# Recognizing an acidic surface on a DUF1851 protein

A surface crowded with carboxylates poses a particular problem. Each acid is well solvated, so a binder that covers it must replace the lost water with a suitable partner, while also fitting the nonpolar side chains nearby. The site on this target, a DUF1851 domain-containing protein from Ruminococcus, is of that kind: aspartates and glutamates lie among isoleucines and tyrosines, across strands, loops and helices.

Target sequence: MLKDYVKFRDIDVSRIEQYKGRLPEELFDFWREFGLGTFYNGYLKAIDPNEYIELVQQSYFDGEVTIPIFATAFGDIITWEDNKYIGILKYRYQDSDIISTGFEDFFEEVEEGILDDDYFTIKKYNAAVKKYGELEYDECFGYVPLLALGGKESVKNLKKVKMREHIALIAELTDGI

Starting minibinder: MSKEVKKLYFFYKNLVKYAKKNPNKKILEKYIKELEKLIEEHPEDAEVLEPLLEKLIKYYKKS

This is the structural model for those sequences.
């Protein structure tokens, strides 16, 4: 699965000490080997928890036990929740789910394509890339107008947007997740 | 349902859907054991969880 990893930069080494005991050791090993970047054909990205943790805490009901660790090409935030689960915060839909019960299990599920249809909408991602090109690290495909404001869920309504700003806008305009 | 079972209910429902097809037996075996443990920890929720466990075991044996 990580054959297609595209590194963006190293993560600040202080993150390992900051999150010791609160994130799985396997994520620290991932950070040491790969840093921040994209994988799964550009659909998934490894993010710095510090860039998103305040947003998650303010916008998610269980935000106090939830640490952002990856993101999707649609600006969903993948999290480590309750120090045992992988979750997904789907700001585009104002919805959340648990998608795995272990850090390494998550990678197995991604490899098997289990998450592609029900969680990732991978067919829409593939169509968006074909129509608009690949995303930069700081971008996602966002629906314009927002689905929460009556926008239709169609590939033609997707645009490349700055991911953090887009998620923050959705969270501000909605009741969060 | 308890808070933890509410969080995991849709995960196991989707896992049953996965198990109907051509599942990876190692992945399915692991989650069957975890669901058994969840039922032991939350006996008050057994009525909603045991049907999911039964379906997972059924499909595991077929795979």
């Amino acid at each position: 699965m990580l054959k297609d990893y595209v590194k963006f930069r190293d993560i600040d080494v202080s993150r390992i000490e900051q999150y010791k005991g609160r994130l799985p050791e396997e994520l620290f090993d991932f950070w040491r080997e790969f840093g921040l970047g994209t994988f799964y054909n550009g659909y998934l990205k490894a993010i710095d928890p510090n860039e998103y943790i305040e947003l998650v805490q303010q916008s998610y009901f269980d935000g106090e036990v939830t640490i952002p660790i990856f993101a999707t090409a649609f600006g969903d935030i993948i999290t480590w929740e309750d120090n045992k689960y992988i979750g997904i915060l789907k700001y585009r839909y104002q919805d959340s789910d648990i998608i795995s019960t272990g850090f390494e299990d998550f990678f197995e599920e991604v490899e098997e394509g289990i998450l592609d249809d029900d969680y990732f909408t991978i067919k829409k991602y593939n169509a968006a890339v074909k129509k608009y090109g690949e995303l930069e690290y700081d971008e996602c495909f966002g629906y314009v107008p927002l689905l929460a404001l009556g926008g239709k869920e169609s590939v033609k309504n997707l645009k490349k947007v700055k991911m953090r700003e887009h998620i923050a806008l959705i969270a501000e305009l909605t009741d969060g997740i | 349902m308890s808070k933890e079972v509410k969080k995991l209910y849709f995960f196991y429902k989707n896992l049953v859907k996965y198990a109907k097809k051509n599942p990876n037996k190692k992945i399915l075996e692991k989650y069957i054991k975890e669901l058994e443990k969840l039922i032991e920890e939350h006996p008050e929720d057994a009525e909603v969880l045991e049907p999911l466990l039964e379906k997972l075991i059924k499909y595991y044996k077929k795979s």

All structures and outcomes here are computed predictions, not laboratory measurements.

In the binder's first helix, Lys3 pairs with target Asp62, and Lys7 with Asp62, Glu81 and Asp82. Glu4 engages target Lys84 and Tyr85, Leu8 rests on Tyr85 and Ile98, and Phe11 covers Ile99 through Thr101. Farther along, Asn14, Lys17 and Tyr18 meet target Tyr119, Asp118 and Ile114, respectively. The binder's loop and second helix face the target between Ser100 and Ile114. Throughout, residues cited with numbers below 50 are the binder's, and the others are the target's.

Each step edits the best design so far, called the reference, and is judged against it.

## The first helix and its neighbors

Step 1 makes K17H/Y18F. Against the target, this form is predicted to perform far worse than the reference. Histidine, usually neutral, is a doubtful substitute for Lys17 in its salt bridge to target Asp118, and phenylalanine lacks the hydroxyl of Tyr18, which lies against Ile114. No reliable bound arrangement emerges, so neither edit can be singled out.

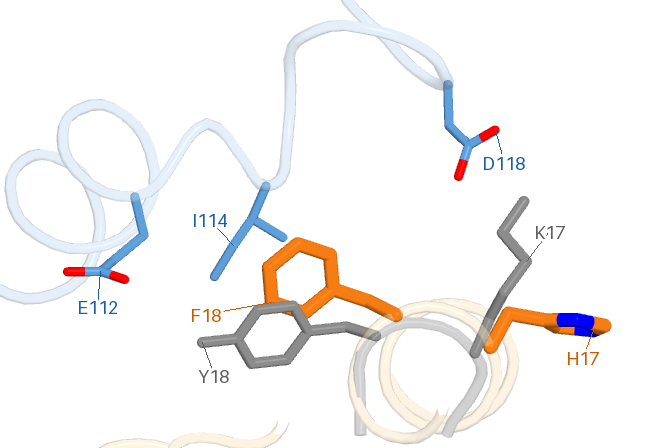
K17H/Y18F is overlaid on the earlier pose near target Glu112, Ile114 and Asp118, with old side chains gray, new ones orange and target residues blue. Here and below, any dashes link polar atoms that lie close in one sampled model; a bond that most other predictions lack is treated as absent in the text.

Step 2, N14R/K17L, is a predicted improvement on the reference. Where Asn14 hydrogen-bonds to target Tyr119, the longer Arg14 lies against that residue and bonds to the backbone of Ile99. Leu17 gives up the salt bridge to Asp118 and finds no lasting partner. Arginine's reach may outweigh that loss, although the edits are not tested apart. Both are carried forward.

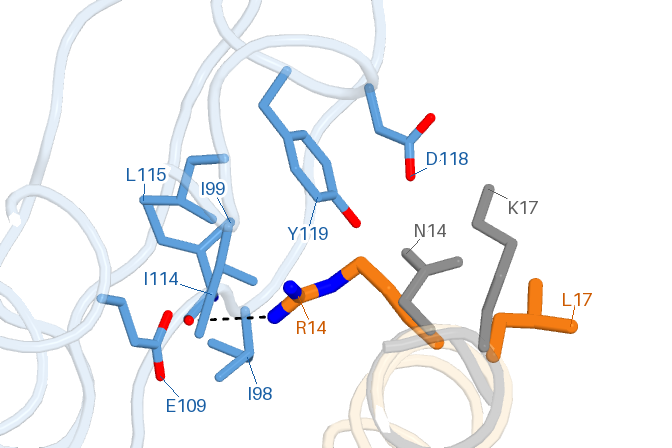
N14R/K17L is shown with target Ile99, Asp118, Tyr119 and their neighbors.

Step 3 puts E4R/K30F in the binder, likely making it a far poorer partner than the reference. Arginine brings a positive charge to where Glu4 pairs with target Lys84, while phenylalanine cannot reproduce the salt bridges from Lys30, on the second helix, to Asp105 and Glu108. Either change could explain why the binder has no dependable placement.

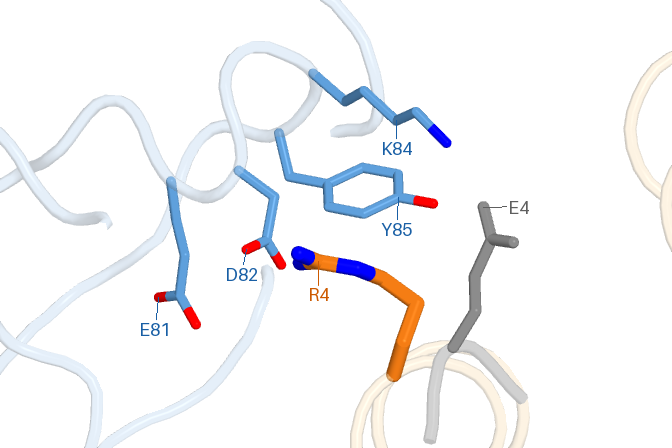
E4R is overlaid on the earlier pose beside target Glu81, Asp82, Lys84 and Tyr85.

In step 4, E4R/F11I is computed to be strongly unfavorable. The same charge reversal now accompanies the exchange of a flat ring, resting on target Ile99 and Thr101, for a smaller branched side chain. Again the complex is uncertain. Suspicion falls on the shared E4R, but that edit is never isolated.

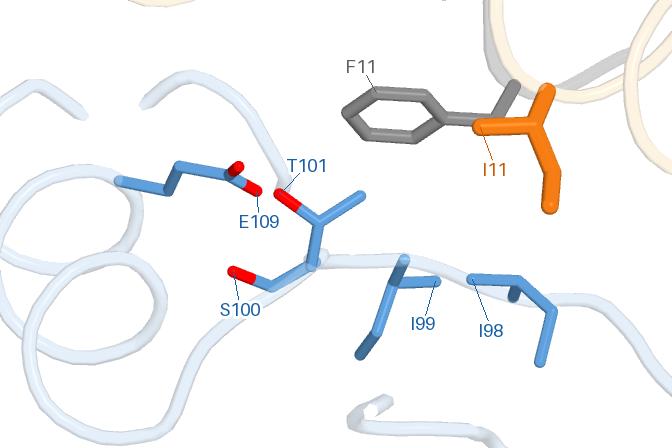
F11I is overlaid on the earlier pose near target Ile98 through Thr101 and Glu109.

## The connecting loop

Step 5 makes N24R, a form predicted to perform far worse than the reference. Asn24, in the binder's loop, touches and hydrogen-bonds to target Glu112, and arginine turns this into a salt bridge. The pairing looks reasonable, and the contacts do not explain the decline. A new charge pair is evidently no guarantee of a better interface.

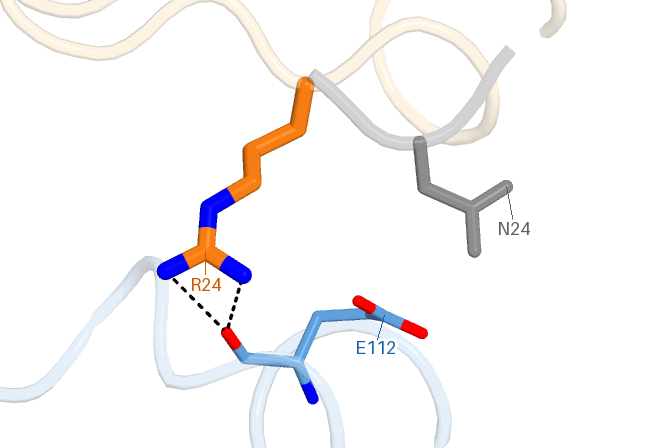
N24R is shown beside target Glu112.

## Tyr85 and the nearby acids

Step 6, E4P/L8V, is a predicted regression from the reference. Pro4 loses glutamate's salt bridge to target Lys84 and its hydrogen bond and packing with Tyr85, whereas Val8 still touches Tyr85. Elsewhere, Lys7 settles against Tyr85 and Ile98 and Tyr31 against Asp105, but Lys3 parts from Asp62. Proline, which removes the polar contacts and can distort a helix, is the more plausible cause.

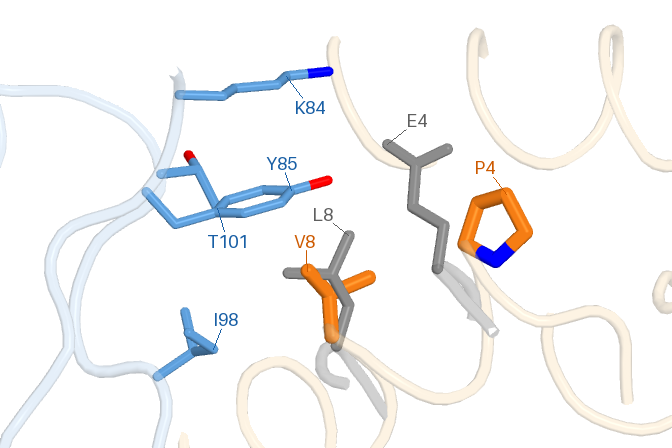
E4P/L8V is shown with target Lys84, Tyr85, Ile98 and Thr101.

Step 7 introduces L8K, likely giving a far poorer binder than the reference. Leu8 presents hydrocarbon to the ring of target Tyr85, and with lysine there the model finds no convincing complex. This single edit suggests that position 8 is a nonpolar spot where a charge is costly to bury, however acidic the wider surface.

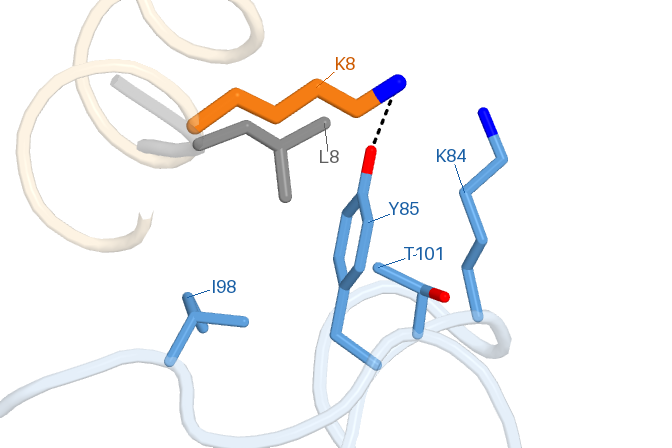
L8K is shown near target Lys84, Tyr85, Ile98 and Thr101.

In step 8, K7Q/E34L is modelled as strongly unfavorable. Neutral glutamine cannot replace the salt bridges from Lys7 to target Asp62, Glu81 and Asp82. On the second helix, leucine removes an acid from beside Asp105, along with its ability to hydrogen-bond to Thr101. The binding geometry is unresolved, so the lost lysine charge is only a likely explanation.

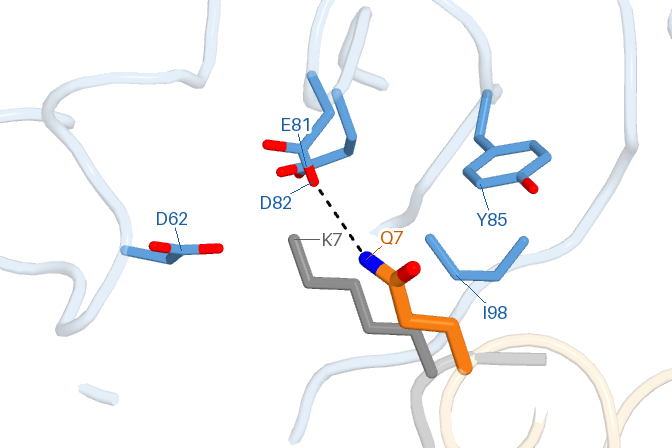
K7Q is shown with target Asp62, Glu81, Asp82, Tyr85 and Ile98.

## The acidic helix and the center of the site

Step 9 makes Y31R/E34K, a form predicted to perform better than the reference. Tyr31 hydrogen-bonds to target Ser100 and Glu109; Arg31 instead forms salt bridges with Glu108 and Glu109 and bonds to the backbone of Asp105. Lys34 turns a like-charge encounter with Asp105 into a salt bridge and bonds to the backbone of Thr101. Although Asn24 no longer rests on Glu112, better charge matching along the second helix plausibly accounts for the gain. Both edits enter the reference.

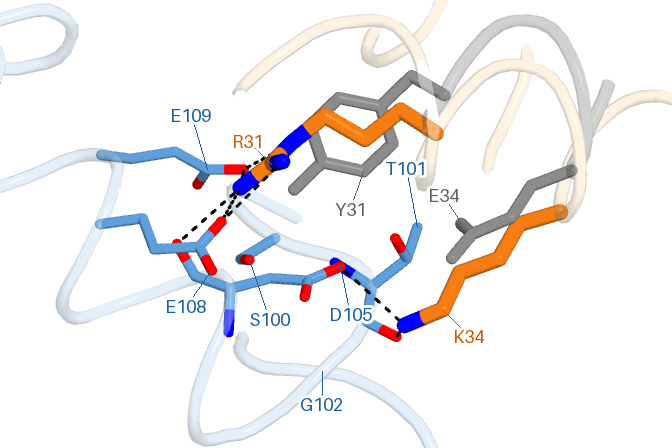
Y31R/E34K is shown with target Ser100, Thr101, Asp105, Glu108 and Glu109.

Step 10, F11Y/R14S, brings essentially no predicted change from the reference. Tyr11 preserves the ring's packing across target Ile99, Ser100 and Thr101 and adds contact and a hydrogen bond with Glu109. Ser14 merely grazes Tyr119, which arginine both touches and bonds to. A gain may offset a loss, or both may be small. Neither edit is kept.

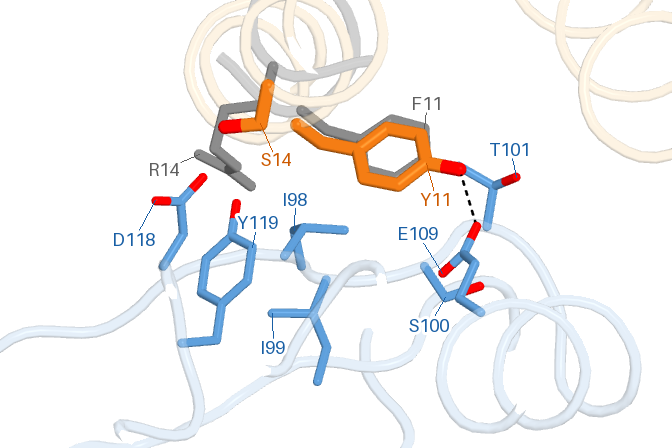
F11Y/R14S is shown with target Ile99 through Thr101, Glu109 and Tyr119.

Step 11 introduces K7Y/F11E, likely giving a far poorer binder than the reference. Tyr7 leans on target Tyr85 and Ile98 in place of pairing with the acids. Glu11 retains packing only with Ser100 and sets a negative charge near Glu109. The Lys3 salt bridge, the Glu4 hydrogen bond and the contact of Leu8 with Ile98 also disappear. New contacts from Tyr18 to Glu112 and Arg31 to Asp105 apparently cannot compensate.

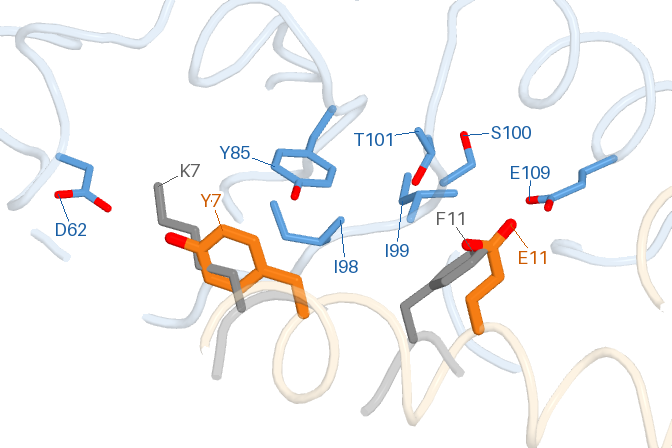
K7Y/F11E is shown with target Asp62, Tyr85, Ile98, Ser100 and Glu109.

In step 12, R14S/K34E is computed to be strongly unfavorable. Ser14 only brushes target Asp118 and Tyr119, while Glu34 bonds to Thr101 but again confronts Asp105 with a like charge. Arg31 rearranges its bonds around Thr101 and Asp105, and Ile27 and Lys30 lose their hold on Glu108. Since R14S is tolerated alongside F11Y, the charge reversal is the likelier cause.

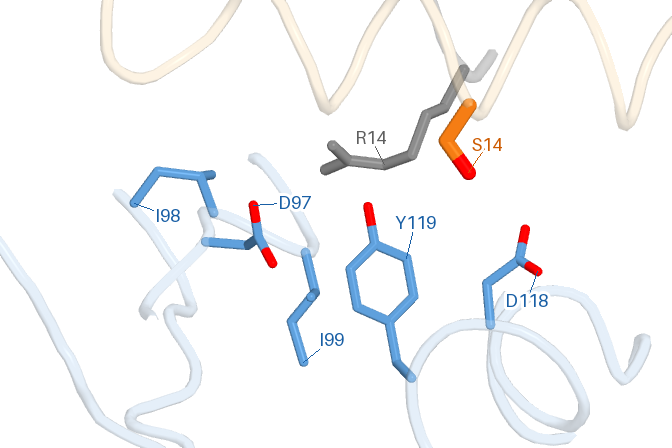
R14S is shown near target Asp97, Ile98, Ile99, Asp118 and Tyr119.

## Charge pairs around the center

Step 13 makes Y18R, a form predicted to perform worse than the reference. Arg18 stays against target Ile114 and adds a salt bridge to Asp118. Meanwhile Arg31 trades its bridge with Glu108 for one with Asp105 and loses packing against Glu109. That rearrangement, or a preference for an uncharged neighbor at Ile114, may outweigh the new pair.

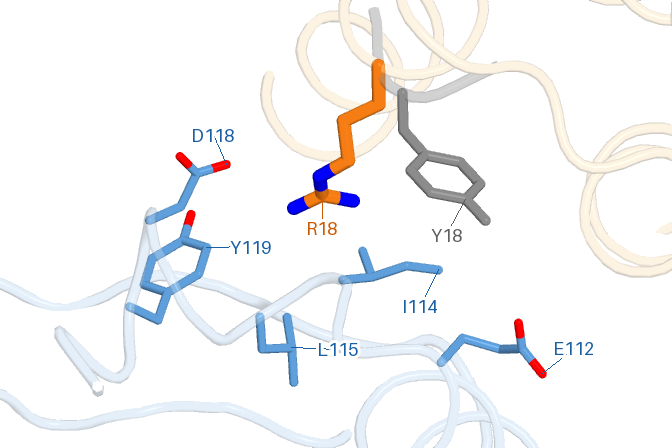
Y18R is shown with target Ile114, Asp118 and their neighbors.

Step 14, K7E/R31N, is a large predicted regression from the reference. Glutamate puts an acid where Lys7 meets target Asp62, Glu81 and Asp82, and short, neutral asparagine cannot make Arg31's bridges to Glu108 and Glu109. No trustworthy complex results, consistent with spoiled charge matching on both binder helices.

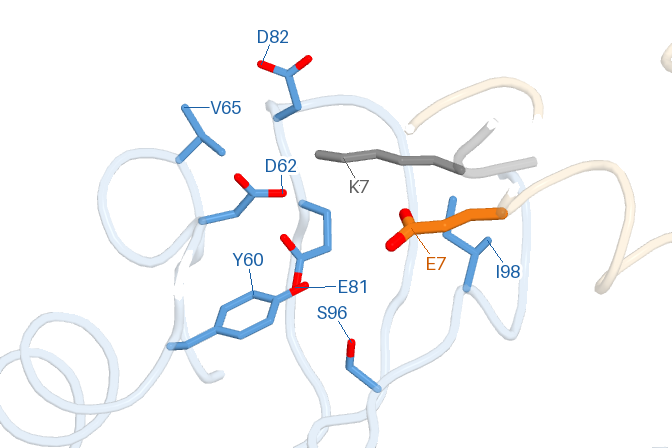
K7E is shown among target Asp62, Glu81, Asp82 and nearby residues.

Step 15 puts K30Y in the binder, likely making it a far poorer partner than the reference. Tyrosine touches target Asp105 but forfeits lysine's salt bridges to Asp105 and Glu108. Its neighbors suffer too: Ile27 leaves Glu108, and Arg31 loses its packing and backbone bond with Asp105. The charge at position 30 appears to help seat the second helix.

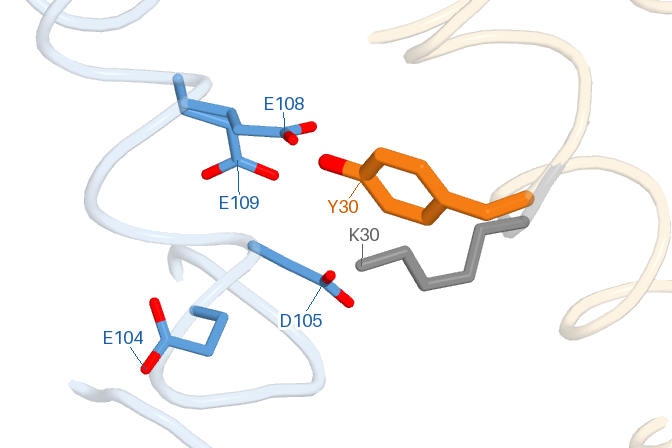
K30Y is shown with target Glu104, Asp105, Glu108 and Glu109.

In step 16, V16I/L17R has no appreciable computed effect. Position 16 makes no persistent target contact with either side chain. Arg17 restores a salt bridge to target Asp118, while Asn24 regains Glu112 and Arg31 pairs with Asp105. These additions bring no net benefit, perhaps because water competes well for such charges. The reference is unchanged.

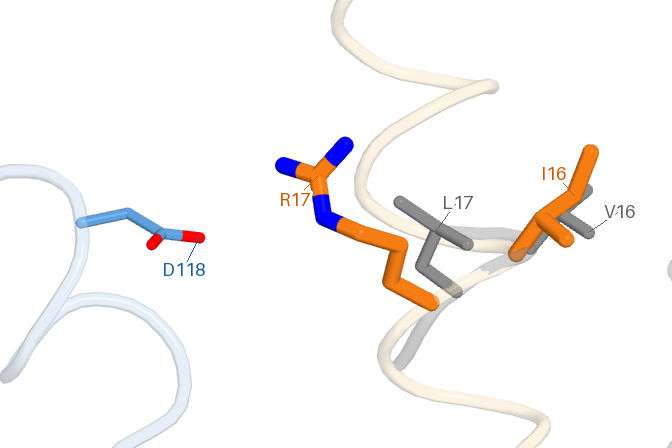
V16I/L17R is shown with target Asp118.

## Packing along the first helix

Step 17 makes L8V alone, a form predicted to perform better than the reference. Valine keeps the contact with target Tyr85 and gives up Ile98, while Glu41, on the second helix, gains a salt bridge to Lys84. A smaller nonpolar side chain may let the binder settle so that this pair can form. The result also points toward proline as the liability in step 6, though the background differs. Val8 is carried forward.

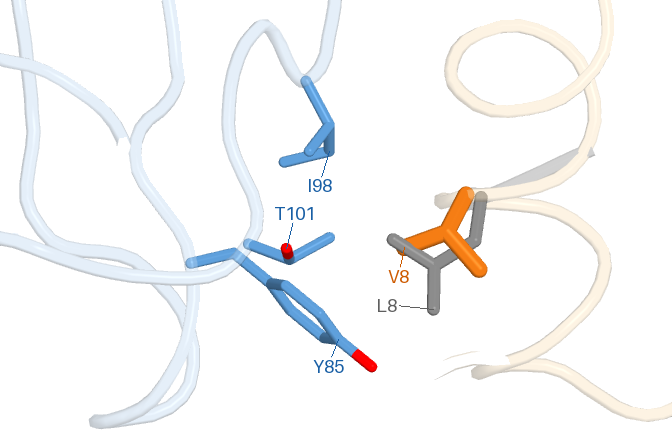
L8V is shown beside target Tyr85, Ile98 and Thr101.

Step 18, K7N/E41R, is a large predicted regression from the reference. Asn7 abandons target Asp62, Glu81 and Asp82 and scarcely reaches Tyr85 and Ile98. Arg41 loses the bridge to Lys84 and finds no stable alternative. The binder shifts, separating Lys3 from Asp62 and costing Glu4 its salt bridge and packing, which suggests that these charge pairs jointly position this end of the interface.

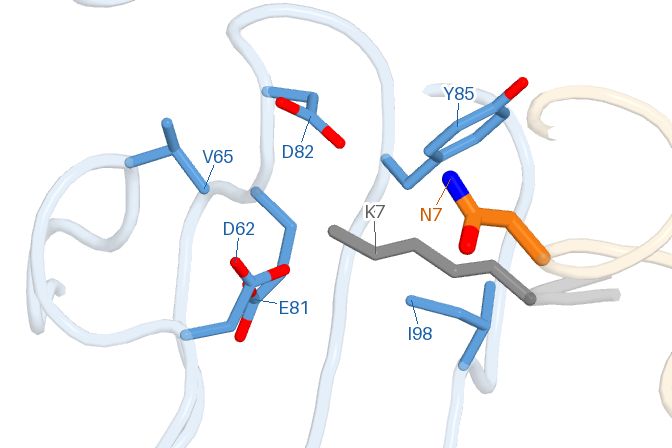
K7N is shown with target Asp62, Glu81, Asp82, Tyr85 and Ile98.

Step 19 introduces R14N/Y18L, likely leaving the binder on par with the reference. Arg14 by now pairs with target Asp97, bonds to the Ile98 backbone and engages Tyr119, whereas Asn14 only skims Tyr119. Leu18 preserves the packing against Ile114. Lys7 and Phe11 gain contact with Ile98 and Lys26 pairs with Glu112, which may make up the difference. The edits are not kept.

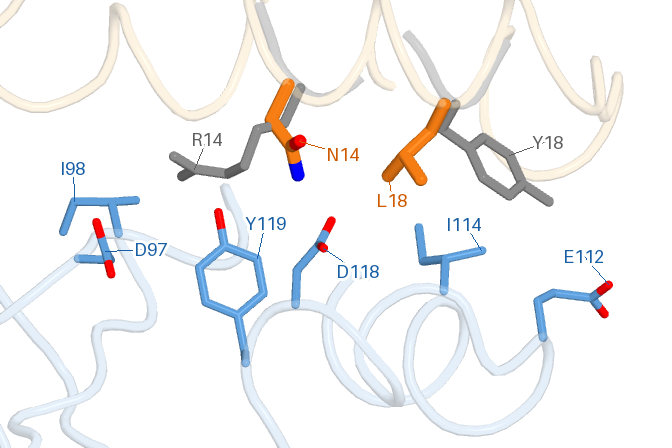
R14N/Y18L is shown with target Asp97, Ile98, Ile114 and Tyr119.

## The assembled interface

The best design is that of step 17, carrying L8V/N14R/K17L/Y31R/E34K. It is predicted to be far better than the start, and its interface is modelled with confidence.

Final sequence: MSKEVKKVYFFYKRLVLYAKKNPNKKILEKRIKKLEKLIEEHPEDAEVLEPLLEKLIKYYKKS

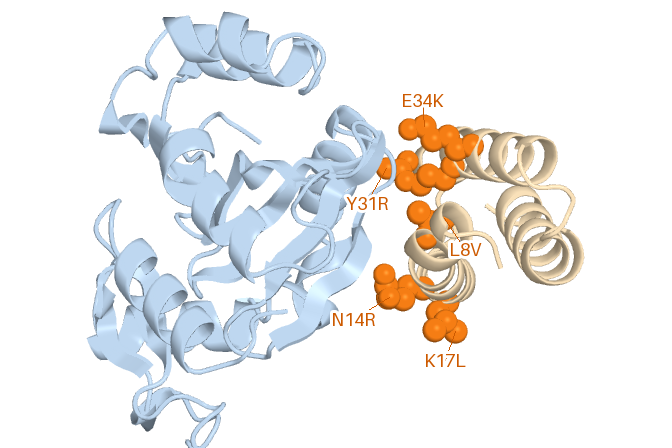
The whole final complex shows the target in pale blue and the binder in pale orange, with side chains that differ from the start as orange spheres.

The predictions favor positive charge directed at two acidic regions of the target. Binder Lys3 and especially Lys7 serve the cluster of Asp62, Glu81 and Asp82, while Lys30, Arg31 and Lys34 serve Asp105, Glu108 and Glu109. Target Lys84 calls for the opposite charge, supplied by Glu4 and Glu41. Of these positions, only 30 is tested alone, though every variant that replaces Lys7 or Glu4 fares poorly.

For packing, the predictions favor uncharged side chains: a small nonpolar one at binder position 8 against Tyr85, an aromatic ring at 11 over Ile99 through Thr101, and tyrosine or leucine at 18 against Ile114, which Ile27 also covers. Arg14 is well connected but replaceable in some combinations, and position 17 needs no salt bridge.

They disfavor acids at binder positions 7, 11 and 34, an aromatic in place of Lys30, and the positive charges tried at 4, 8, 18, 24 and 41. On this surface, an added cation is expected to help where it meets the target's acids without disturbing the packing and charge pairs around it.